Biochemist: The target is a DUF7674 domain-containing protein from unclassified Collinsella: MTEHELNAILMDAFPELKEELTLYMEEDGDGMDTGCFLTHEDVLHPFIDQAFKDEDQQILKRVGAYVERLLNLNDEYAENVAIVGIVEWIALDRPPLASLIPFGPKAQAAISEYRAEGNAQ

The starting antibody Fv, numbered sequentially along each chain, is: VH: DVQLKQSGSSLVQPSQSLSVTCTVSGFSLIIHSVHWVRQSPGKGLEWLGVIRLLGSTNYNAAFISRLSITKDNSKSQVFFKMNSLQARDTAIYYCARLNVYAPYGNALAYWGQGTSVTVSS VL: DIQVTQTPSSLSASLGGKVTITCKTSQDIHKFLAWYQHKPGKGPRLLIHYADTLAPGIPSRFSGSGSGRDYSFSISNLEPEDIATYYCLQNRSPYTFGGGTKLEIK

This is the structural model for those sequences.
């Protein structure tokens, strides 16, 4: 899966971010080929943080669905962006937010494994 | 410290199976994929396969019929098994961790010490 | 699957000189290409990732460039420790190594 394809999925899932993503990608200089960890960390993460502060359950539900959508692609790059770029960031730095996002079964399994590892250590 | 420690060298008879255990420390298999690579005198470095974050695998098509990679996240272990070895499979086998962030981003940056495998008649 | 053609297969160069190795891919890999040094008895060492970015601790006499399907790697000011085999790796799954370039210093 290419950066272009994954960034297109991001824009489809969060249409309200299209303008901000476009500006970010123009400043980066690679357009739709911009690294997906950058687009997710610099644009999507602040959007999720704001949805948490605003108690916007509709956006948080869409975040859970988006993560599961990426995991269902069965693609290493998409899987790394979903788990490392989103789920880990939420599970480590945002415990109250993690409890509010209705993650799908694949993400729930990863979170459960991560918490079990932390407790054993 | 990120470390990948492999089980020791093996002398294998033709048609037998190879099993190598890669035990990792300093990182979590929940958020890092592990790849397998071999070095043979005739072909140099060859990529063999990957076990991804959620336990799905991708294999080099030339090996897919005789290769199995599994893991146990709670033990920090990745298990490599290859069946039906022949003389051409004599090589040093490595496990390696994929990095997805700078400064090593999107590359196999950390490697095991290698497991020397000799297939003899 | 993505084919990778690495050239040349061997090189001979003088100390203090410069060498260049190329890798060509059958598809656009969007700079998902890394360069490795491999010496007998040691594991592969990452030199460059994302086509042009030095890994930590790698001297600036190593360099990479390229995009699309065409990638280059150079070593300037050759030193005796640079005797090794060099590989590119395209890392859009499934991954593919180049055939390698054996560097000798005369």
């Amino acid at each position: 899966m290419t950066e272009h394809e994954l960034n297109a999925i991001l824009m489809d899932a969060f249409p309200e971010l299209k303008e901000e993503l476009t500006l970010y990608m123009e400043e980066d200089g690679d357009g739709m080929d911009t690294g997906c960890f950058l687009t997710h960390e610099d644009v999507l993460h602040p959007f999720i943080d704001q949805a948490f502060k605003d108690e916007d359950q509709q956006i948080l539900k869409r975040v859970g669905a988006y993560v599961e959508r990426l995991l269902n692609l069965n693609d290493e790059y998409a899987e790394n962006v979903a788990i490392v770029g989103i789920v880990e960031w939420i599970a480590l730095d945002r415990p109250p937010l993690a409890s509010l996002i209705p993650f799908g079964p694949k993400a729930q399994a990863a979170i459960s494994e991560y918490r079990a590892e932390g407790n054993a250590q | 410290d990120v470390q990948l420690k492999q089980s020791g060298s093996s002398l294998v008879q033709p048609s037998q199976s190879l099993s190598v255990t890669c035990t990792v420390s300093g990182f979590s298999l929940i958020i890092h994929s592990v790849h397998w690579v071999r070095q043979s005198p005739g072909k140099g470095l060859e990529w063999l396969g990957v076990i991804r974050l959620l336990g799905s695998t991708n294999y080099n098509a030339a090996f897919i019929s005789r290769l199995s990679i599994t893991k146990d996240n709670s033990k920090s272990q990745v298990f490599f098994k290859m069946n039906s070895l022949q003389a051409r499979d004599t090589a040093i086998y490595y496990c390696a961790r994929l990095n997805v962030y700078a400064p090593y981003g999107n590359a196999l940056a950390y490697w095991g010490q290698g497991t020397s495998v000799t297939v003899s008649s | 699957d993505i084919q990778v053609t690495q050239t040349p297969s061997s090189l001979s160069a003088s100390l203090g000189g410069k060498v260049t190795i190329t890798c060509k891919t059958s598809q656009d890999i969007h700079k998902f290409l890394a360069w490795y040094q491999h010496k007998p008895g040691k594991g592969p060492r990452l030199l460059i990732h994302y086509a042009d970015t030095l890994a930590p601790g790698i001297p600036s006499r190593f360099s990479g460039s390229g995009s699309g399907r065409d990638y280059s790697f150079s070593i300037s000011n050759l030193e005796p420790e640079d005797i090794a085999t060099y590989y590119c790796l395209q890392n859009r799954s499934p991954y593919t190594f180049g055939g390698g370039t054996k560097l000798e210093i005369k």

Structural biologist: All structures and binding outcomes here are computed predictions, not measurements.

Biochemist: Using H: and L: for the antibody's heavy and light chains, and no prefix for the target, what does H:N106→Y do? That CDR-H3 asparagine has no stable contact.

Structural biologist: It comes out far ahead in the prediction and becomes the parent sequence. The tyrosine hydrogen-bonds to E76 and rests against Y77, probably spanning a gap that asparagine cannot.

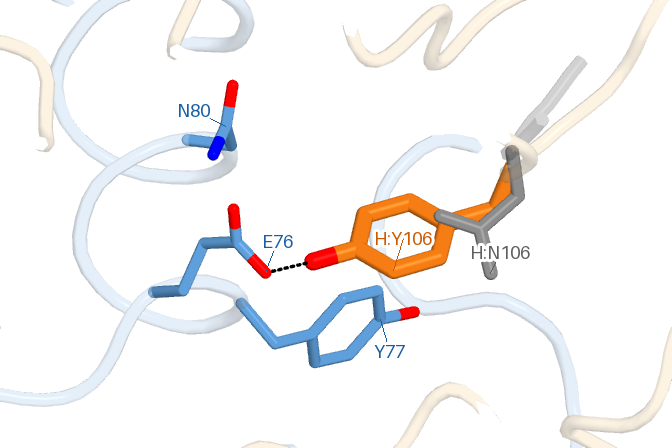
H:N106→Y near E76, Y77 and N80, with the old side chain gray, the new one orange and target residues blue. Throughout, dashed lines are the polar contacts of just the one model drawn; a bond that most other predictions lack is treated as absent in the text.

Biochemist: In CDR-H2, H:L53 lies against E79, N80 and I83, with a backbone hydrogen bond to E79. What about H:L53→R?

Structural biologist: That variant falls far behind. It has no reliable modelled pose, so I can only suggest that arginine is too long or polar for this spot, despite the acid nearby.

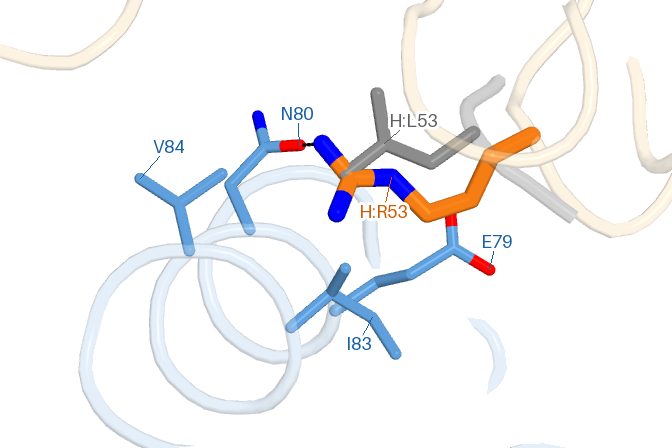
H:L53→R beside E79, N80, I83 and V84.

Biochemist: And H:L54→I + L:H30→Y? The leucine touches L71 and K106, while the histidine touches T2 and hydrogen-bonds to D33.

Structural biologist: The prediction puts the pair far behind. Isoleucine contacts E79 instead, tyrosine keeps only T2, and H:L53 loses its backbone bond to E79. Either change could be responsible.

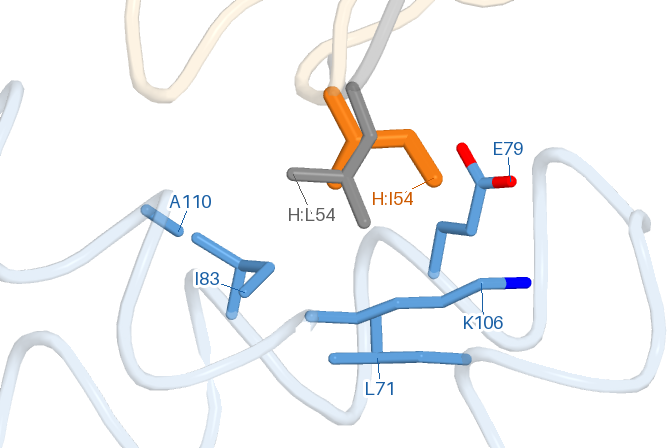
H:L54→I among L71, E79, I83, K106 and A110.

Biochemist: H:R52 forms a salt bridge with E79, hydrogen-bonds to the N74 backbone and leans on E76. How does H:R52→I fare?

Structural biologist: It comes out behind. Isoleucine touches N74, D75, E76 and E79, but makes neither polar link, and neighbouring H:L53 loses its hold on E79. Nonpolar contact seems a poor substitute for charge on this acidic patch.

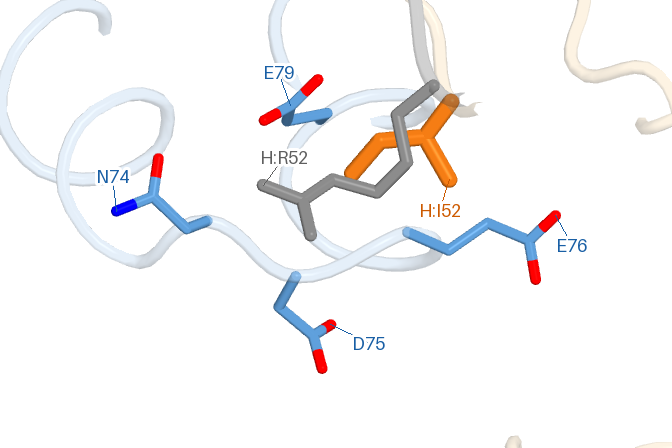
H:R52→I with N74, D75, E76 and E79.

Biochemist: In CDR-L1, L:F32 sits against E3 and Y77. What happens with L:F32→R?

Structural biologist: This one comes out ahead and is carried forward. Arginine keeps the Y77 contact and forms a salt bridge with E3, so the gain plausibly comes from pairing a charge while preserving the packing.

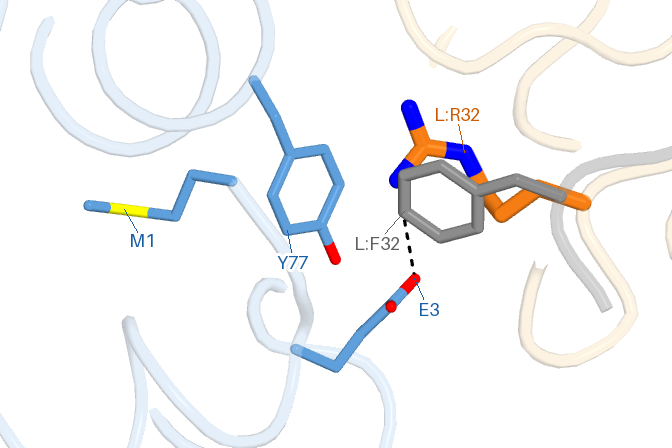
L:F32→R near M1, E3 and Y77.

Biochemist: What of H:I31→G + H:R52→N? The CDR-H1 isoleucine contacts E88 and Y114, and the arginine engages N74, E76 and E79.

Structural biologist: Together they land behind the parent sequence. Glycine only grazes V84 and Y114, and asparagine hardly reaches E76 and E79. Lost packing and the missing salt bridge may both matter, but this variant cannot separate them.

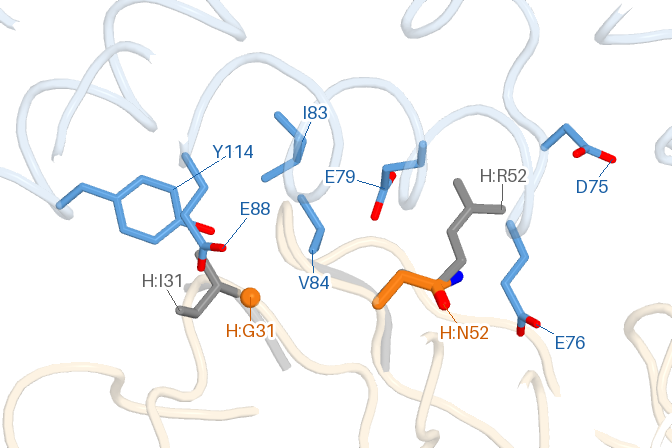
H:I31→G + H:R52→N with E76, E79, V84, E88 and Y114.

Biochemist: H:Y106 now contacts F37 as well as Y77, and still hydrogen-bonds to E76. How about H:Y106→D?

Structural biologist: It drops behind in the prediction. Aspartate just brushes Y77, and L:Y95 also loses its hydrogen bond to E76. Removing the ring is the likely cost, perhaps compounded by placing a negative charge near E76.

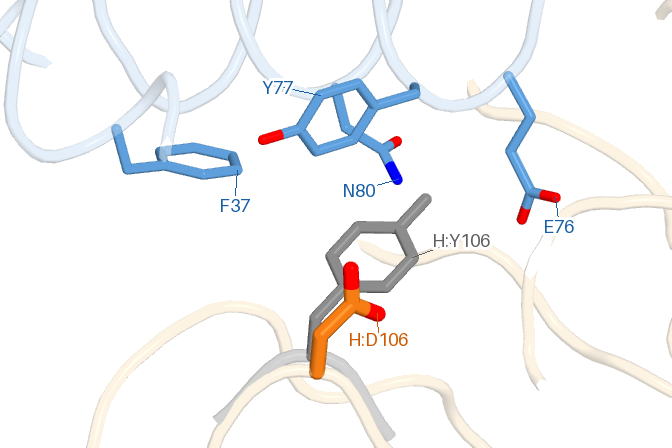
H:Y106→D beside F37, E76, Y77 and N80.

Biochemist: H:S33, in CDR-H1, makes only glancing contact with E76. What does H:S33→K give?

Structural biologist: A variant that comes out far behind. No dependable pose emerges, so contacts cannot explain it. Lysine may simply lack room where serine fits, even with an opposite charge close by.

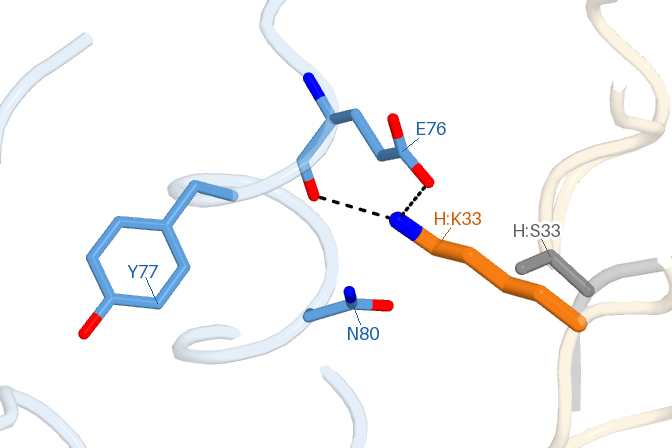
H:S33→K near E76, Y77 and N80.

Biochemist: How does H:Y106→L do, with leucine replacing the tyrosine that meets F37, Y77 and E76?

Structural biologist: The prediction places it behind. Leucine makes only faint contact with Y77, and H:Y101 stops packing against E41. Hydrophobicity alone apparently cannot replace tyrosine's reach, flat ring and hydroxyl.

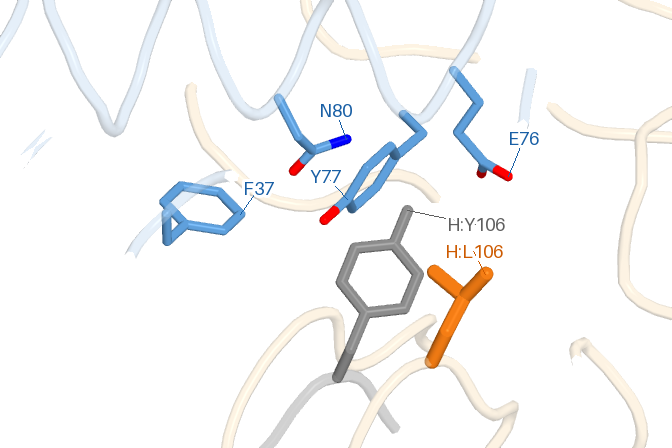
H:Y106→L with F37, E76, Y77 and N80.

Biochemist: H:R52→D reverses the charge of the residue that bonds to N74, touches E76 and pairs with E79. Where does that land?

Structural biologist: Far behind, and the antibody cannot be placed with confidence. Repulsion from D75, E76 and E79 is a reasonable inference, consistent with the other variants that give up this arginine.

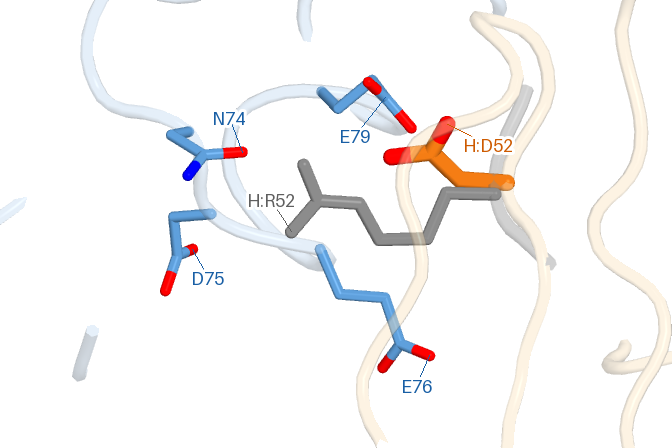
H:R52→D laid onto the parent sequence's pose, near N74, D75, E76 and E79.

Biochemist: In CDR-H3, H:V100 nestles against F37 and N80. What follows from H:V100→G?

Structural biologist: Glycine comes out behind. It scarcely meets F37, N80 or V84, while H:Y101 loses its V84 contact and H:L53 its backbone bond to E79. Valine probably both fills space and steadies the loop.

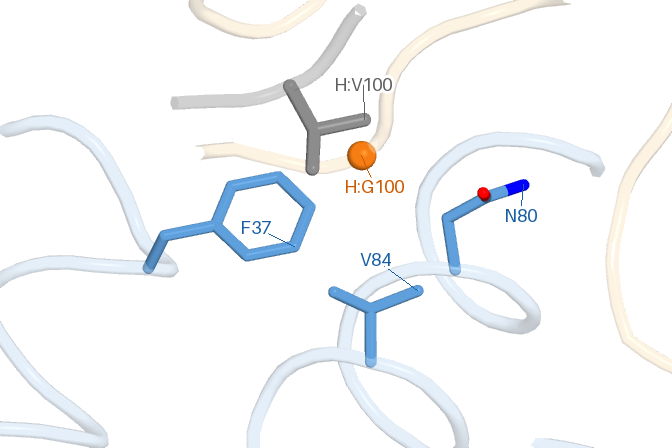
H:V100→G beside F37, N80 and V84.

Biochemist: And H:Y101→H + L:Y50→N? H:Y101 contacts F37, E41 and V84 and hydrogen-bonds to E41, whereas L:Y50, in CDR-L2, only skims E3.

Structural biologist: The pair moves ahead in the prediction, and both changes join the parent sequence. Histidine retains the F37 and E41 interactions but not V84, and asparagine has no persistent contact. Elsewhere, L:S93 gains a hydrogen bond to E76 as H:H35 loses one, and H:R52 gains packing against E79 but loses its bond to the N74 backbone. These trades don't clearly explain the gain, and neither change can be credited alone.

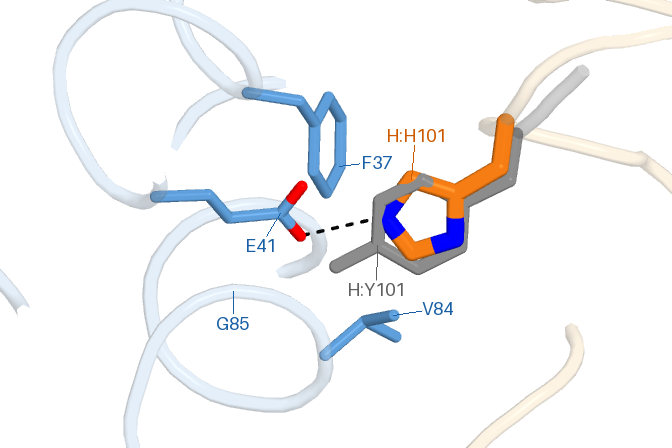
H:Y101→H among F37, E41, V84 and G85.

Biochemist: H:L98, in CDR-H3, lightly touches E76 and N80. What about H:L98→Q?

Structural biologist: It ends up far behind, without a trustworthy pose. Leucine's sparse target contacts don't account for so large an effect. It may support the loop's shape in a way that polar glutamine cannot.

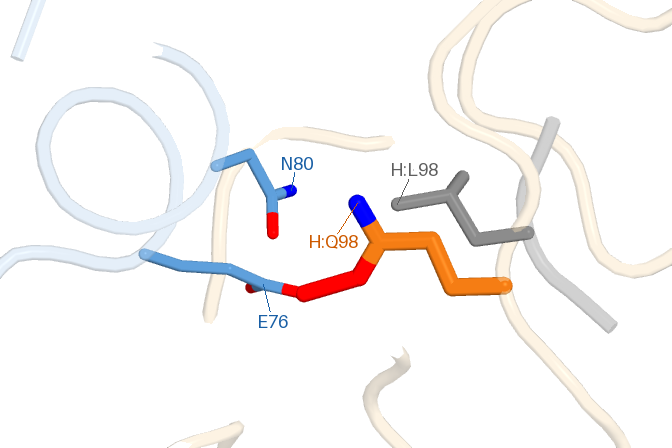
H:L98→Q near E76 and N80.

Biochemist: H:L54 rests on L71, E79 and K106, and H:Y106 engages F37, Y77 and E76. How does H:L54→F + H:Y106→N compare?

Structural biologist: It comes out behind. Phenylalanine keeps K106 but swaps L71 and E79 for I83, while asparagine holds no lasting contact. CDR-H1 contacts shift too, with H:I30 losing Y114 and H:I31 losing E88. The missing tyrosine is a plausible cause, though phenylalanine may contribute.

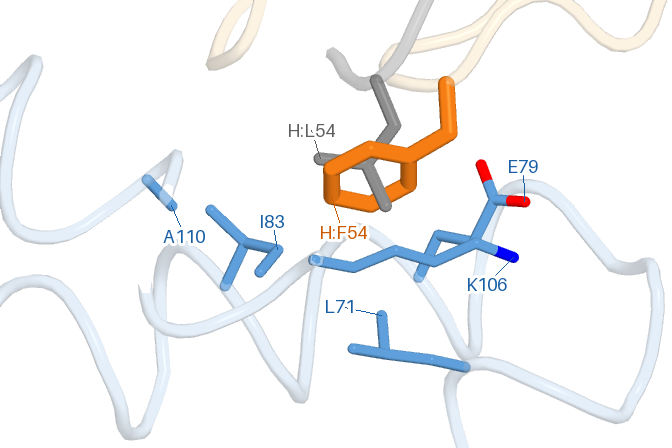
H:L54→F with L71, E79, I83, K106 and A110.

Biochemist: In CDR-H1, H:S28 touches Y114 and hydrogen-bonds to E117. What does H:S28→G do?

Structural biologist: It comes out about level, and the parent sequence stays. Glycine barely reaches E117, while H:I30 and H:L54 pick up A110 and H:N73 stops packing against E113. The serine's bond may be worth little, or the new contacts may offset its loss.

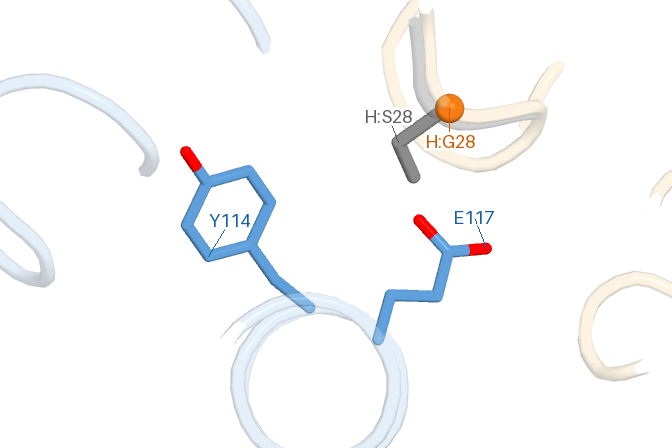
H:S28→G beside Y114 and E117.

Biochemist: What about H:Y106→N alone, replacing the ring that lies against F37 and Y77 and bonds to E76?

Structural biologist: That falls behind in the prediction. Asparagine again finds no stable partner, H:R52 loses packing against E79, and L:R92 loses its bond to the M1 backbone. Removing the tyrosine is therefore costly without any change at H:L54, probably because the shorter side chain cannot reach the target.

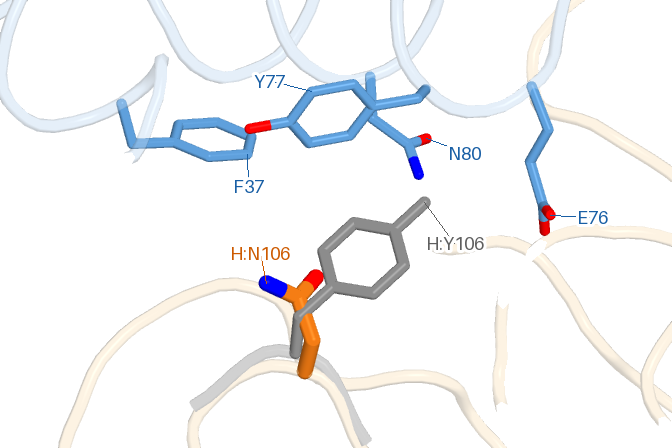
H:Y106→N near F37, E76, Y77 and N80.

Biochemist: Which design is best overall?

Structural biologist: The one carrying H:Y101→H + H:N106→Y + L:F32→R + L:Y50→N, which comes out far ahead of the start and has a confidently predicted interface: VH: DVQLKQSGSSLVQPSQSLSVTCTVSGFSLIIHSVHWVRQSPGKGLEWLGVIRLLGSTNYNAAFISRLSITKDNSKSQVFFKMNSLQARDTAIYYCARLNVHAPYGYALAYWGQGTSVTVSS VL: DIQVTQTPSSLSASLGGKVTITCKTSQDIHKRLAWYQHKPGKGPRLLIHNADTLAPGIPSRFSGSGSGRDYSFSISNLEPEDIATYYCLQNRSPYTFGGGTKLEIK

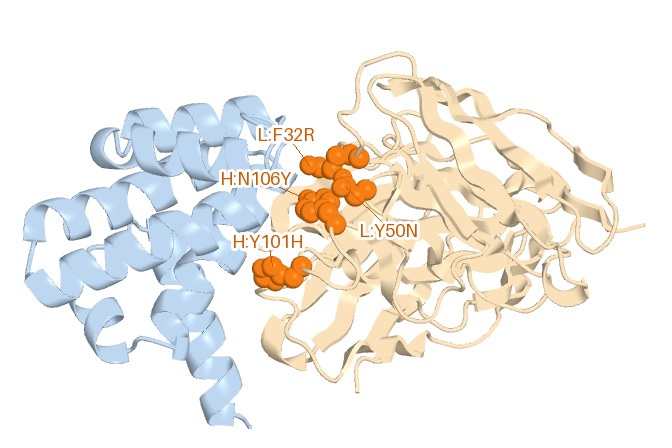
The whole final complex, with the target pale blue, the binder pale orange and side chains that differ from the start as orange spheres.

Biochemist: What does this target want from a binder?

Structural biologist: The predictions favor well-placed positive charges and hydrogen-bond donors facing its acidic surface. H:R52 pairs with E79, L:R32 and L:R92 pair with E3, and the hydroxyl-bearing H:Y106, L:S93 and L:Y95 bond to E76. H:Y106 also lays its ring against F37 and Y77, and is preferred to asparagine, aspartate or leucine.

Around these, they favor keeping aliphatic side chains at H:L53, H:L98 and H:V100, and possibly at H:I31 and H:L54, where the evidence comes only from paired changes. A hydrogen-bonding ring such as H:H101 suits F37 and E41, while H:S28 looks dispensable.

They argue against putting an acid in place of H:R52, shrinking H:V100 or H:Y106, and adding positive charge indiscriminately. Long basic side chains replacing H:S33 or H:L53 come out far behind, so charge seems to help only where the side chain also fits.